Substitutions in a nanobody against the copper-sensing repressor CsoR

The starting design was a nanobody modelled against a helical face of CsoR, a bacterial copper-sensing transcriptional repressor. All structures and binding outcomes here were calculated, not measured.

Target sequence: MDDKTQMDAVHRLKSISGHINGIVRMLEEDRYCIDVIKQIQAAQTALSRVSESILDAHLRTCVTTAIQHDDQHERERVLGDVVEVFRYSNK

Starting nanobody: EVQLVESGGGVVQPGGSLRLSCVASRIKFFTLDVAWYRQTPGNQRDWLATIFFLDYTIYADSVKGRFTVSRDNAKNTVYLQMNSLRPEDTALYYCRDVVIGYWGQGTLVTVSS

Structure prediction before any mutation:
């Protein structure tokens, strides 16, 4: 994974961590449960966007490598990894 | 969908101060968590700070003590107060929503004599 994608993902995850701490505070203040759930859903959406960014960067790297090396074994491995990620997203 | 518009950039002398604004419109989310970034020519966008819906903040070490993020929820606006500006703070400054990751268009800050 390239440095640009890694640094961005780290900073986004730090922001999501802060958001989760806010949710903890809402629960400690006994805030209305639907409002808590909405904030949980925002965190879930934010995490999904980071996962998409990481996957996008990984695929762009693998396409570049496949073109340069014409490696069918590597292409099949990458496709398998993508299928696995998709399965986890649908469980 | 959230649209973000930055403003307040300009030219300032070293040691000076500026306050940037990030106005959010078309609010579909109950949460306005906003991060500030900057970009110098030829480089990646660097994260600076994030403000969360409960108004606490986190900062990159490079700007701690000089930059402060705040929010006015009535105006759907997040501010970046930049003090003790240095020539190396010259950059295009962006705000970004935390949830989806949409970027604003950027506002230019130039610190020069």
């Amino acid at each position: 994974m390239d440095d640009k994608t890694q640094m961005d993902a780290v900073h986004r995850l730090k922001s999501i961590s802060g958001h989760i701490n806010g949710i903890v505070r809402m629960l400690e203040e006994d805030r209305y449960c639907i409002d808590v759930i909405k904030q949980i859903q925002a965190a879930q959406t934010a995490l999904s966007r980071v996962s998409e960014s990481i996957l996008d960067a990984h695929l762009r790297t693998c396409v570049t490598t496949a073109i340069q090396h014409d490696d069918q074994h590597e292409r099949e491995r990458v496709l398998g990894d993508v299928v696995e990620v998709f399965r986890y997203s649908n469980k | 969908e959230v649209q973000l518009v930055e403003s307040g950039g300009g030219v300032v002398q070293p040691g000076g101060s500026l306050r940037l604004s990030c106005v959010a419109s078309r609010i579909k989310f109950f949460t306005l968590d906003v991060a500030w970034y900057r970009q110098t020519p030829g480089n990646q966008r660097d994260w600076l700070a994030t403000i969360f819906f409960l108004d606490y903040t986190i900062y990159a070490d490079s700007v701690k003590g000089r930059f402060t993020v705040s929010r006015d929820n009535a105006k759907n606006t997040v501010y970046l107060q930049m003090n003790s500006l240095r020539p190396e703070d010259t950059a295009l400054y962006y705000c970004r929503d935390v949830v989806i990751g949409y970027w604003g268009q950027g506002t230019l800050v130039t610190v020069s004599s």

Numbering runs sequentially along each chain, without an antibody scheme. In the nanobody's CDR1, Thr31 and Asp33 hydrogen-bonded to the target's Gln39 and His19. CDR2 laid Phe52, Phe53 and Leu54 along the target from Ser15 to Met26. In CDR3, Arg96 formed a salt bridge with the target's Asp8, while Val99 and Ile100 reached its Thr45 and Arg49.

1. Thr31Leu/Val98Leu/Ile100Tyr was predicted to strengthen binding and became the working design. Leu31 gave up the hydrogen bond to target Gln39, and Leu98 only grazed the surface where valine had rested on Ser15. Tyr100 kept a backbone hydrogen bond to target Arg49, lost the one to Arg12 and added packing on Thr45. The larger ring may have helped, but no substitution was tested alone.

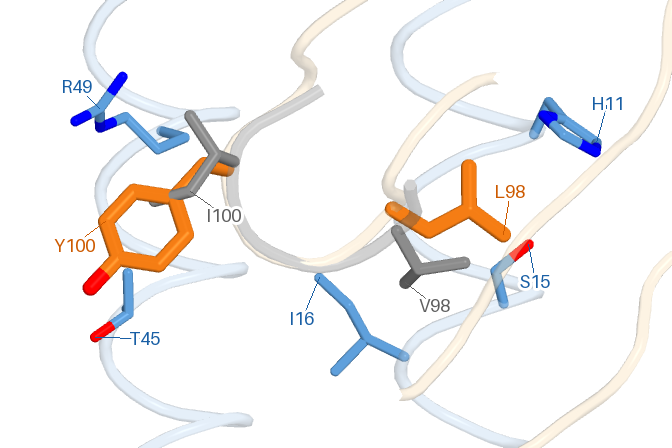
Ile100Tyr and Val98Leu near target His11, Ser15, Thr45 and Arg49, with old side chains gray, new ones orange and target residues blue. Only one of the repeated predictions is pictured each time, with dashes for its possible hydrogen bonds; the text goes by what most predictions agree on, which may be fewer bonds.

2. Asp33Gly, in CDR1, sent computed binding sharply down. The aspartate had packed against and hydrogen-bonded to target His19. Glycine has no side chain to do either, and the variant could not be placed reliably.

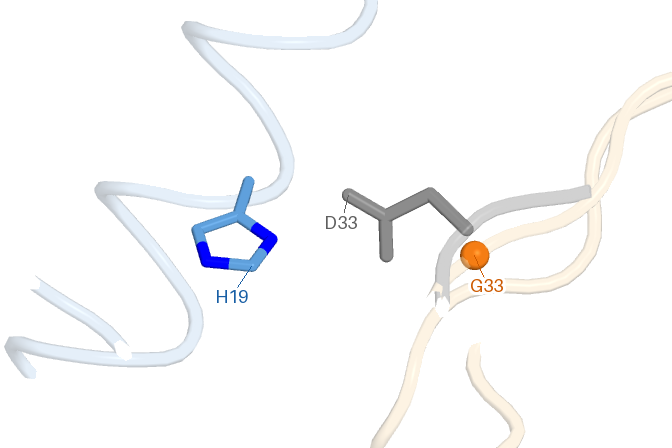
Asp33Gly beside target His19.

3. Arg96Tyr, in CDR3, was strongly disfavored by the calculation. Arginine had paired with target Asp8 and leaned on Arg12 despite their like charges. Tyrosine cannot form that salt bridge, which may be why no convincing binding mode emerged.

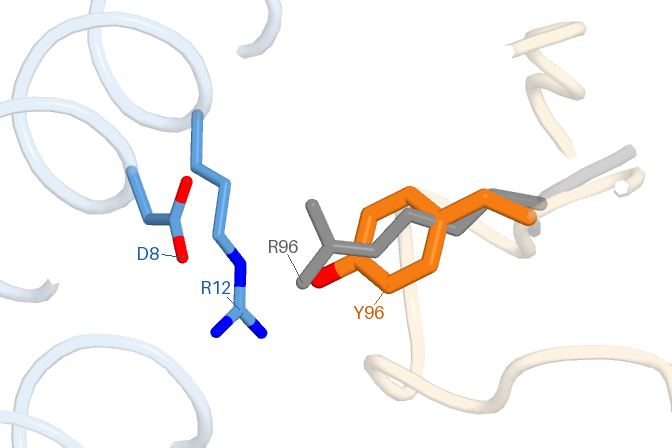
Arg96Tyr beside target Asp8 and Arg12.

4. With Leu54Asp, in CDR2, computed binding went up, and the substitution was kept. Leucine had rested on target Gly22 and Arg25, whereas aspartate formed a salt bridge with Arg25. An opposite charge apparently suited this arginine better than a hydrocarbon did.

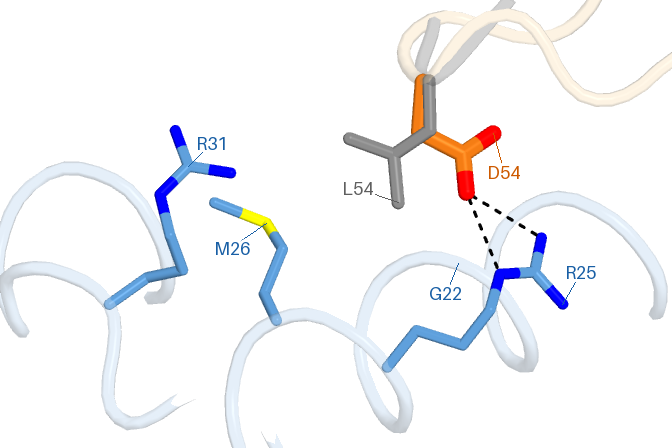
Leu54Asp near target Gly22, Arg25, Met26 and Arg31.

5. Phe53Asn/Val99Leu underperformed badly in silico. The Phe53 ring had covered target His19, Gly22, Ile23, Met26 and Gln39, while Val99 sat on Ala42 and Thr45. A small amide is a poor stand-in for that ring, but the variant's placement was too uncertain to blame either change.

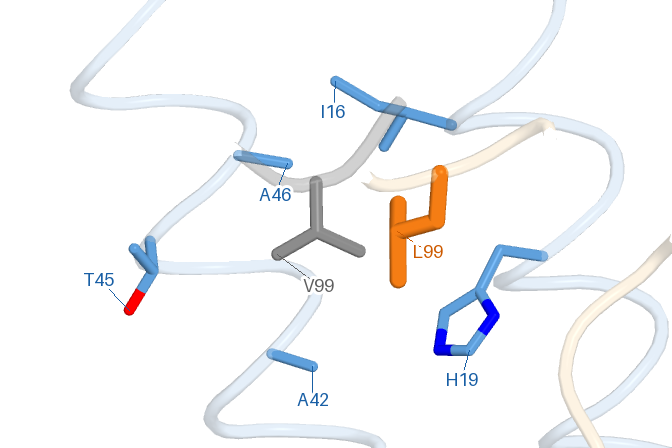
Val99Leu near target Ile16, His19, Ala42, Thr45 and Ala46.

6. Phe53Tyr/Leu98Lys was predicted to weaken binding greatly. The model gave no trustworthy arrangement to inspect. Tyrosine added a hydroxyl to a ring that had packed on target Ile23 and Met26, and lysine put a positive charge where leucine had skimmed His11, Ser15 and Ala46. Either could have been costly.

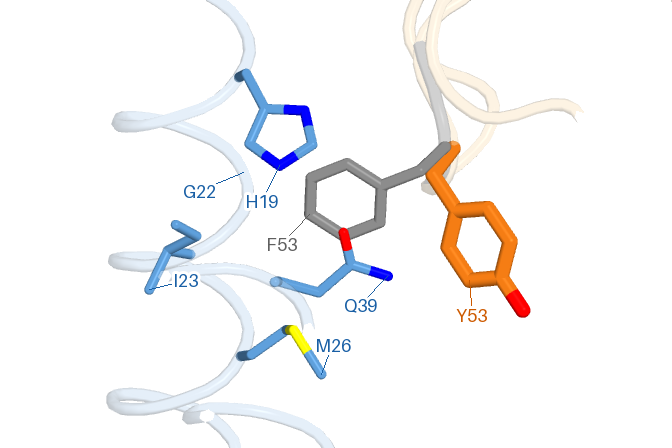
Phe53Tyr, laid onto the earlier design's pose, with target His19, Gly22, Ile23, Met26 and Gln39.

7. Leu32His, in CDR1, lowered computed binding. Neither residue touched the target consistently, and the neighboring Leu31 even gained a backbone hydrogen bond to target Gln39. The contacts did not explain the decline.

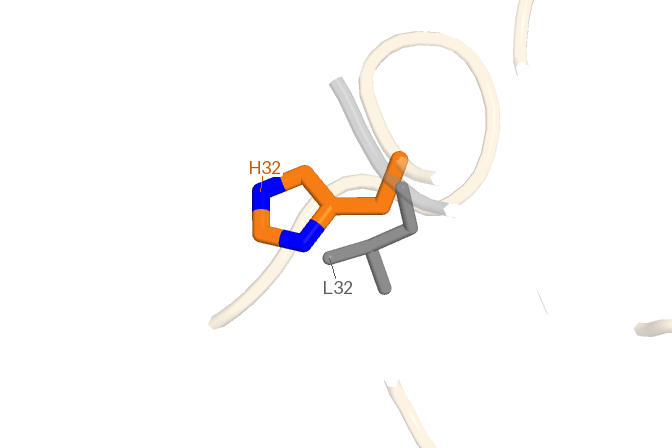
Leu32His, with no target residue close enough to draw.

8. Asp54Thr/Leu98Ile was heavily disfavored by the calculation. Threonine packed on target Gly22 but lost the salt bridge to Arg25, while Ile98 settled against Ser15. Given round 4, the missing charge was a likely contributor, though isoleucine may have shared the cost.

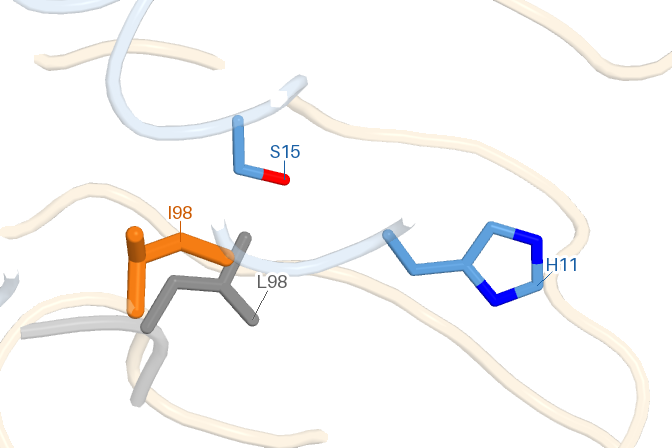
Leu98Ile beside target His11 and Ser15.

9. Asp33Gly, now on the working design carrying Asp54, again underperformed in silico, though by less than in round 2. Glycine made no lasting contact in place of the hydrogen bond and packing on target His19, supporting a role for the aspartate side chain.

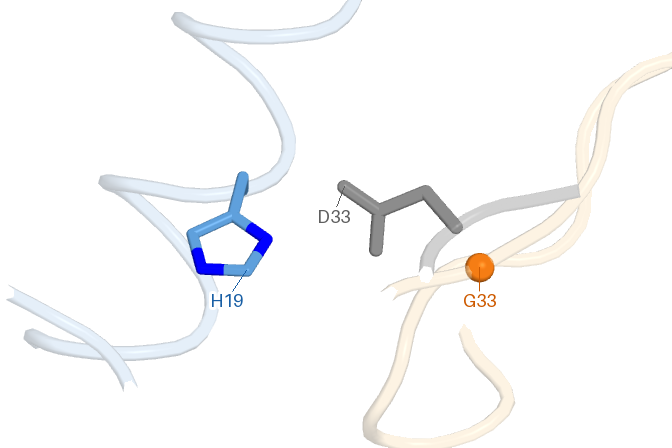
Asp33Gly next to target His19.

10. Computed binding fell steeply with Leu31Met/Val99Met/Tyr102Glu. Met31 only brushed target Lys38, Gln39 and Ala42, and Met99 kept Ala42 but traded Thr45 for Ala46. At the end of CDR3, Glu102 lost tyrosine's faint touch on target Arg49 and formed no salt bridge. These modest shifts did not single out a cause.

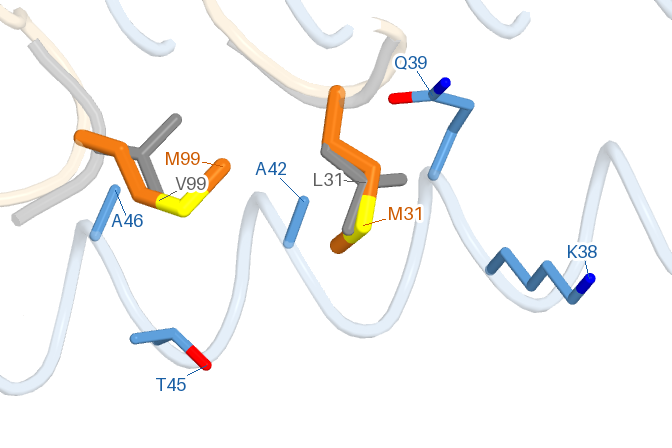
Val99Met and Leu31Met near target Lys38, Gln39, Ala42, Thr45 and Ala46.

11. Phe52Tyr/Val99Pro was predicted to bind much more weakly. Tyr52 stayed on target Gly18 and His19 but left Ser15, and Pro99 made only glancing contacts where valine had packed on Ala42 and Thr45. Looser packing at both sites may have outweighed a new hydrogen bond from Tyr102 to target Arg49.

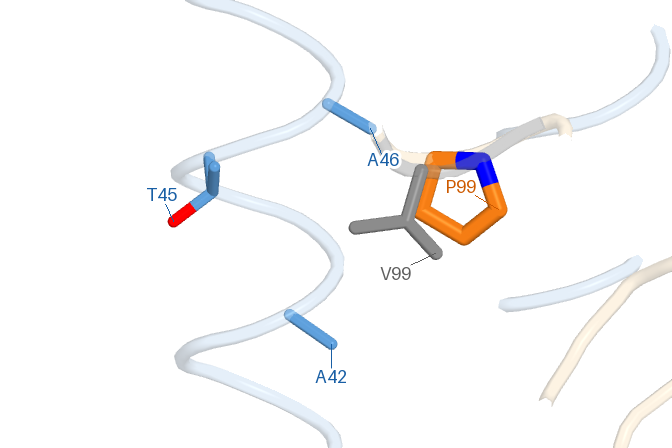
Val99Pro near target Ala42, Thr45 and Ala46.

12. The calculation strongly disfavored Phe30Ser/Phe53Asn/Tyr100Leu. Each CDR lost an aromatic ring: Phe30 had lain on target Lys38, Phe53 on the patch around Ile23, and Tyr100 on Thr45. The variant found no dependable position, plausibly because so much packing surface went at once.

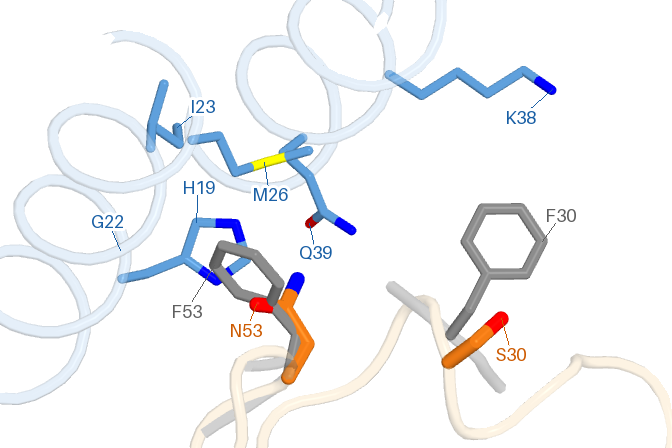
Phe53Asn and Phe30Ser, laid onto the earlier design's pose, with target His19, Ile23, Met26, Lys38 and Gln39.

13. Ile58Glu/Leu98Met outperformed the working design in silico and replaced it. Position 58, in CDR2, stayed clear of the target before and after. Met98 packed on target Arg12 and Ser15, firming up leucine's marginal contact, although the nanobody's Lys28 now approached the like-charged target Lys38. Methionine's flexible reach was a plausible explanation, but Glu58 could have contributed indirectly.

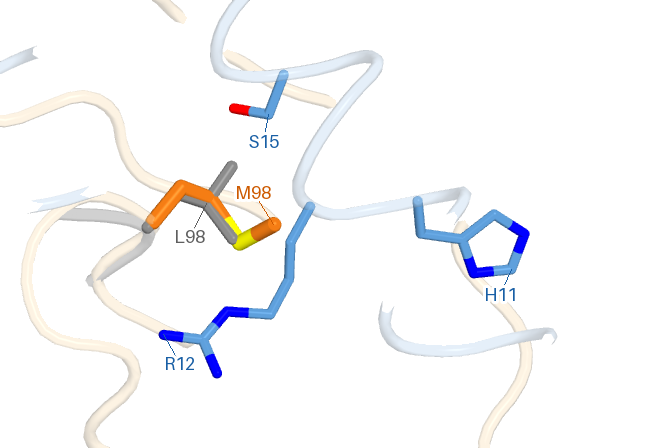
Leu98Met near target His11, Arg12 and Ser15.

14. Phe30Trp/Phe53Val/Tyr56Arg drove computed binding far down. Trp30 packed on target Lys38 but lacked the earlier backbone hydrogen bond to Gln39, and Val53 no longer reached Gly22, Ile23 or Met26. In CDR2, Arg56 hydrogen-bonded to the backbone of target Gly18 but set a positive charge against Arg25, where tyrosine had simply packed. Lost coverage and repulsion may both have mattered.

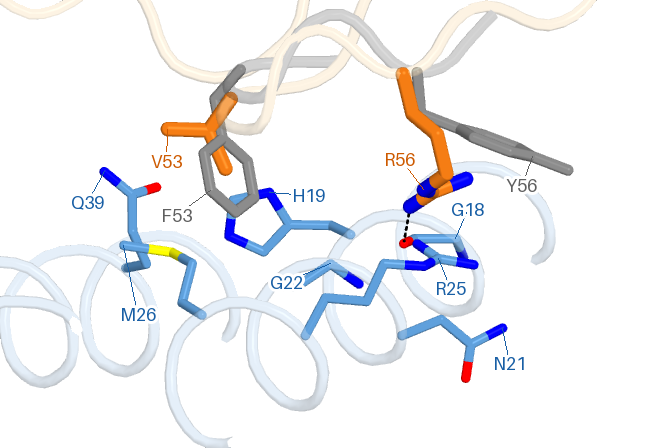
Phe53Val and Tyr56Arg near target Gly18, His19, Gly22, Arg25, Met26 and Gln39.

15. Asp33Ser/Phe52Leu/Val99Arg underperformed by a wide margin in silico. Ser33 lost the hydrogen bond to target His19, and Leu52 retained Gly18 but not Ser15 or His19. Arg99 still packed on Ala42 and Thr45, while CDR1 lost contacts with Lys38 and Gln39. The looser hold on His19 was one likely factor.

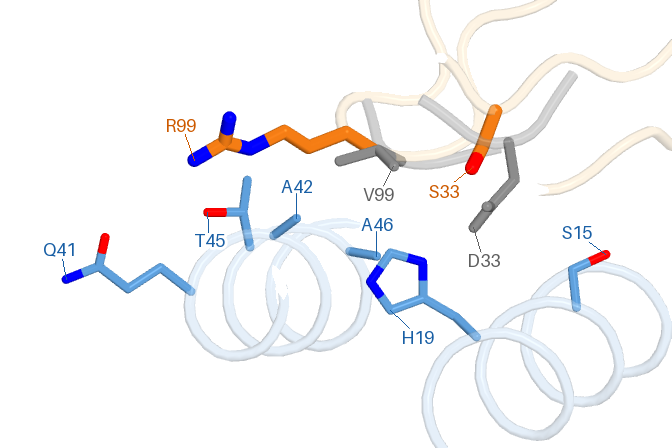
Val99Arg and Asp33Ser near target Ser15, His19, Ala42, Thr45 and Ala46.

16. Phe53Asn/Val99Phe was predicted to weaken binding severely. Asn53 held none of the old ring's contacts, and the nanobody shifted, with Phe99 lying against target Ile16, His19, Ala42, Ala43 and Ala46. CDR1 lost contacts with Lys38 and Gln39, and the new packing evidently did not compensate.

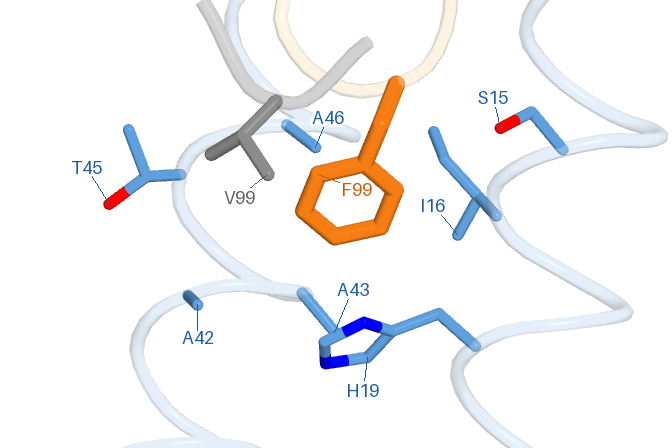
Val99Phe near target Ile16, His19, Ala42, Ala43 and Ala46.

17. Val99Phe alone was also strongly disfavored by the calculation. The ring kept target Ala42 but lost Thr45, and the same CDR1 contacts disappeared, even with Phe53 in place. This suggested that the site suited compact valine better than a bulky ring.

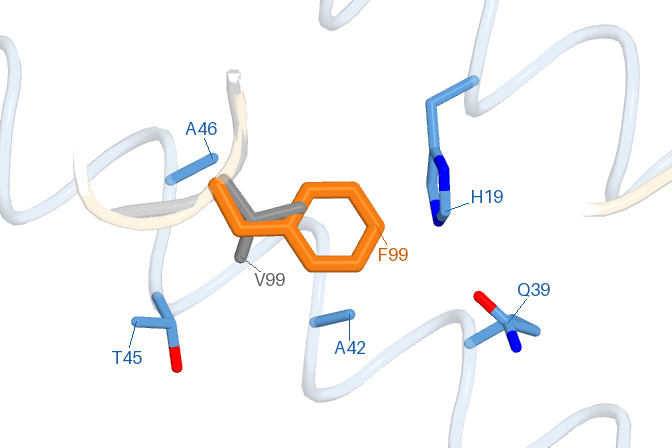
Val99Phe near target His19, Gln39, Ala42, Thr45 and Ala46.

The best design overall came from round 13 and carried Thr31Leu/Leu54Asp/Ile58Glu/Val98Met/Ile100Tyr relative to the start. Its computed binding was far better than the starting nanobody's, with moderate confidence in the modelled interface.

Final nanobody: EVQLVESGGGVVQPGGSLRLSCVASRIKFFLLDVAWYRQTPGNQRDWLATIFFDDYTEYADSVKGRFTVSRDNAKNTVYLQMNSLRPEDTALYYCRDMVYGYWGQGTLVTVSS

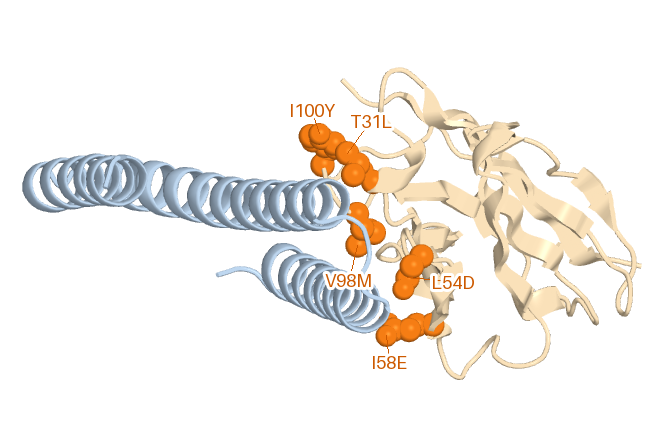
The final complex, with the target pale blue, the nanobody pale orange and side chains that differ from the start as orange spheres.

For this face of CsoR, the predictions favored well-placed polar partners around a closely packed center. Single substitutions gave the clearest evidence: Asp33 for the target's His19, Arg96 for its Asp8, Asp54 for its Arg25, and a compact Val99 on its Ala42 and Thr45.

Support for the remaining positions came only from combined changes. The favored designs kept Phe53 over the target's Gly22, Ile23 and Met26, and Phe52 along its Ser15, Gly18 and His19. The best also placed flexible Met98 on target Arg12 and Ser15, and aromatic Tyr100 on Thr45.

The calculations argued against stripping the side chain from position 33, removing the charges at 54 and 96, or putting a bulky ring at 99. More tentatively, they discouraged replacing either CDR2 phenylalanine, even with tyrosine, or adding a positive charge beside the target's Arg25.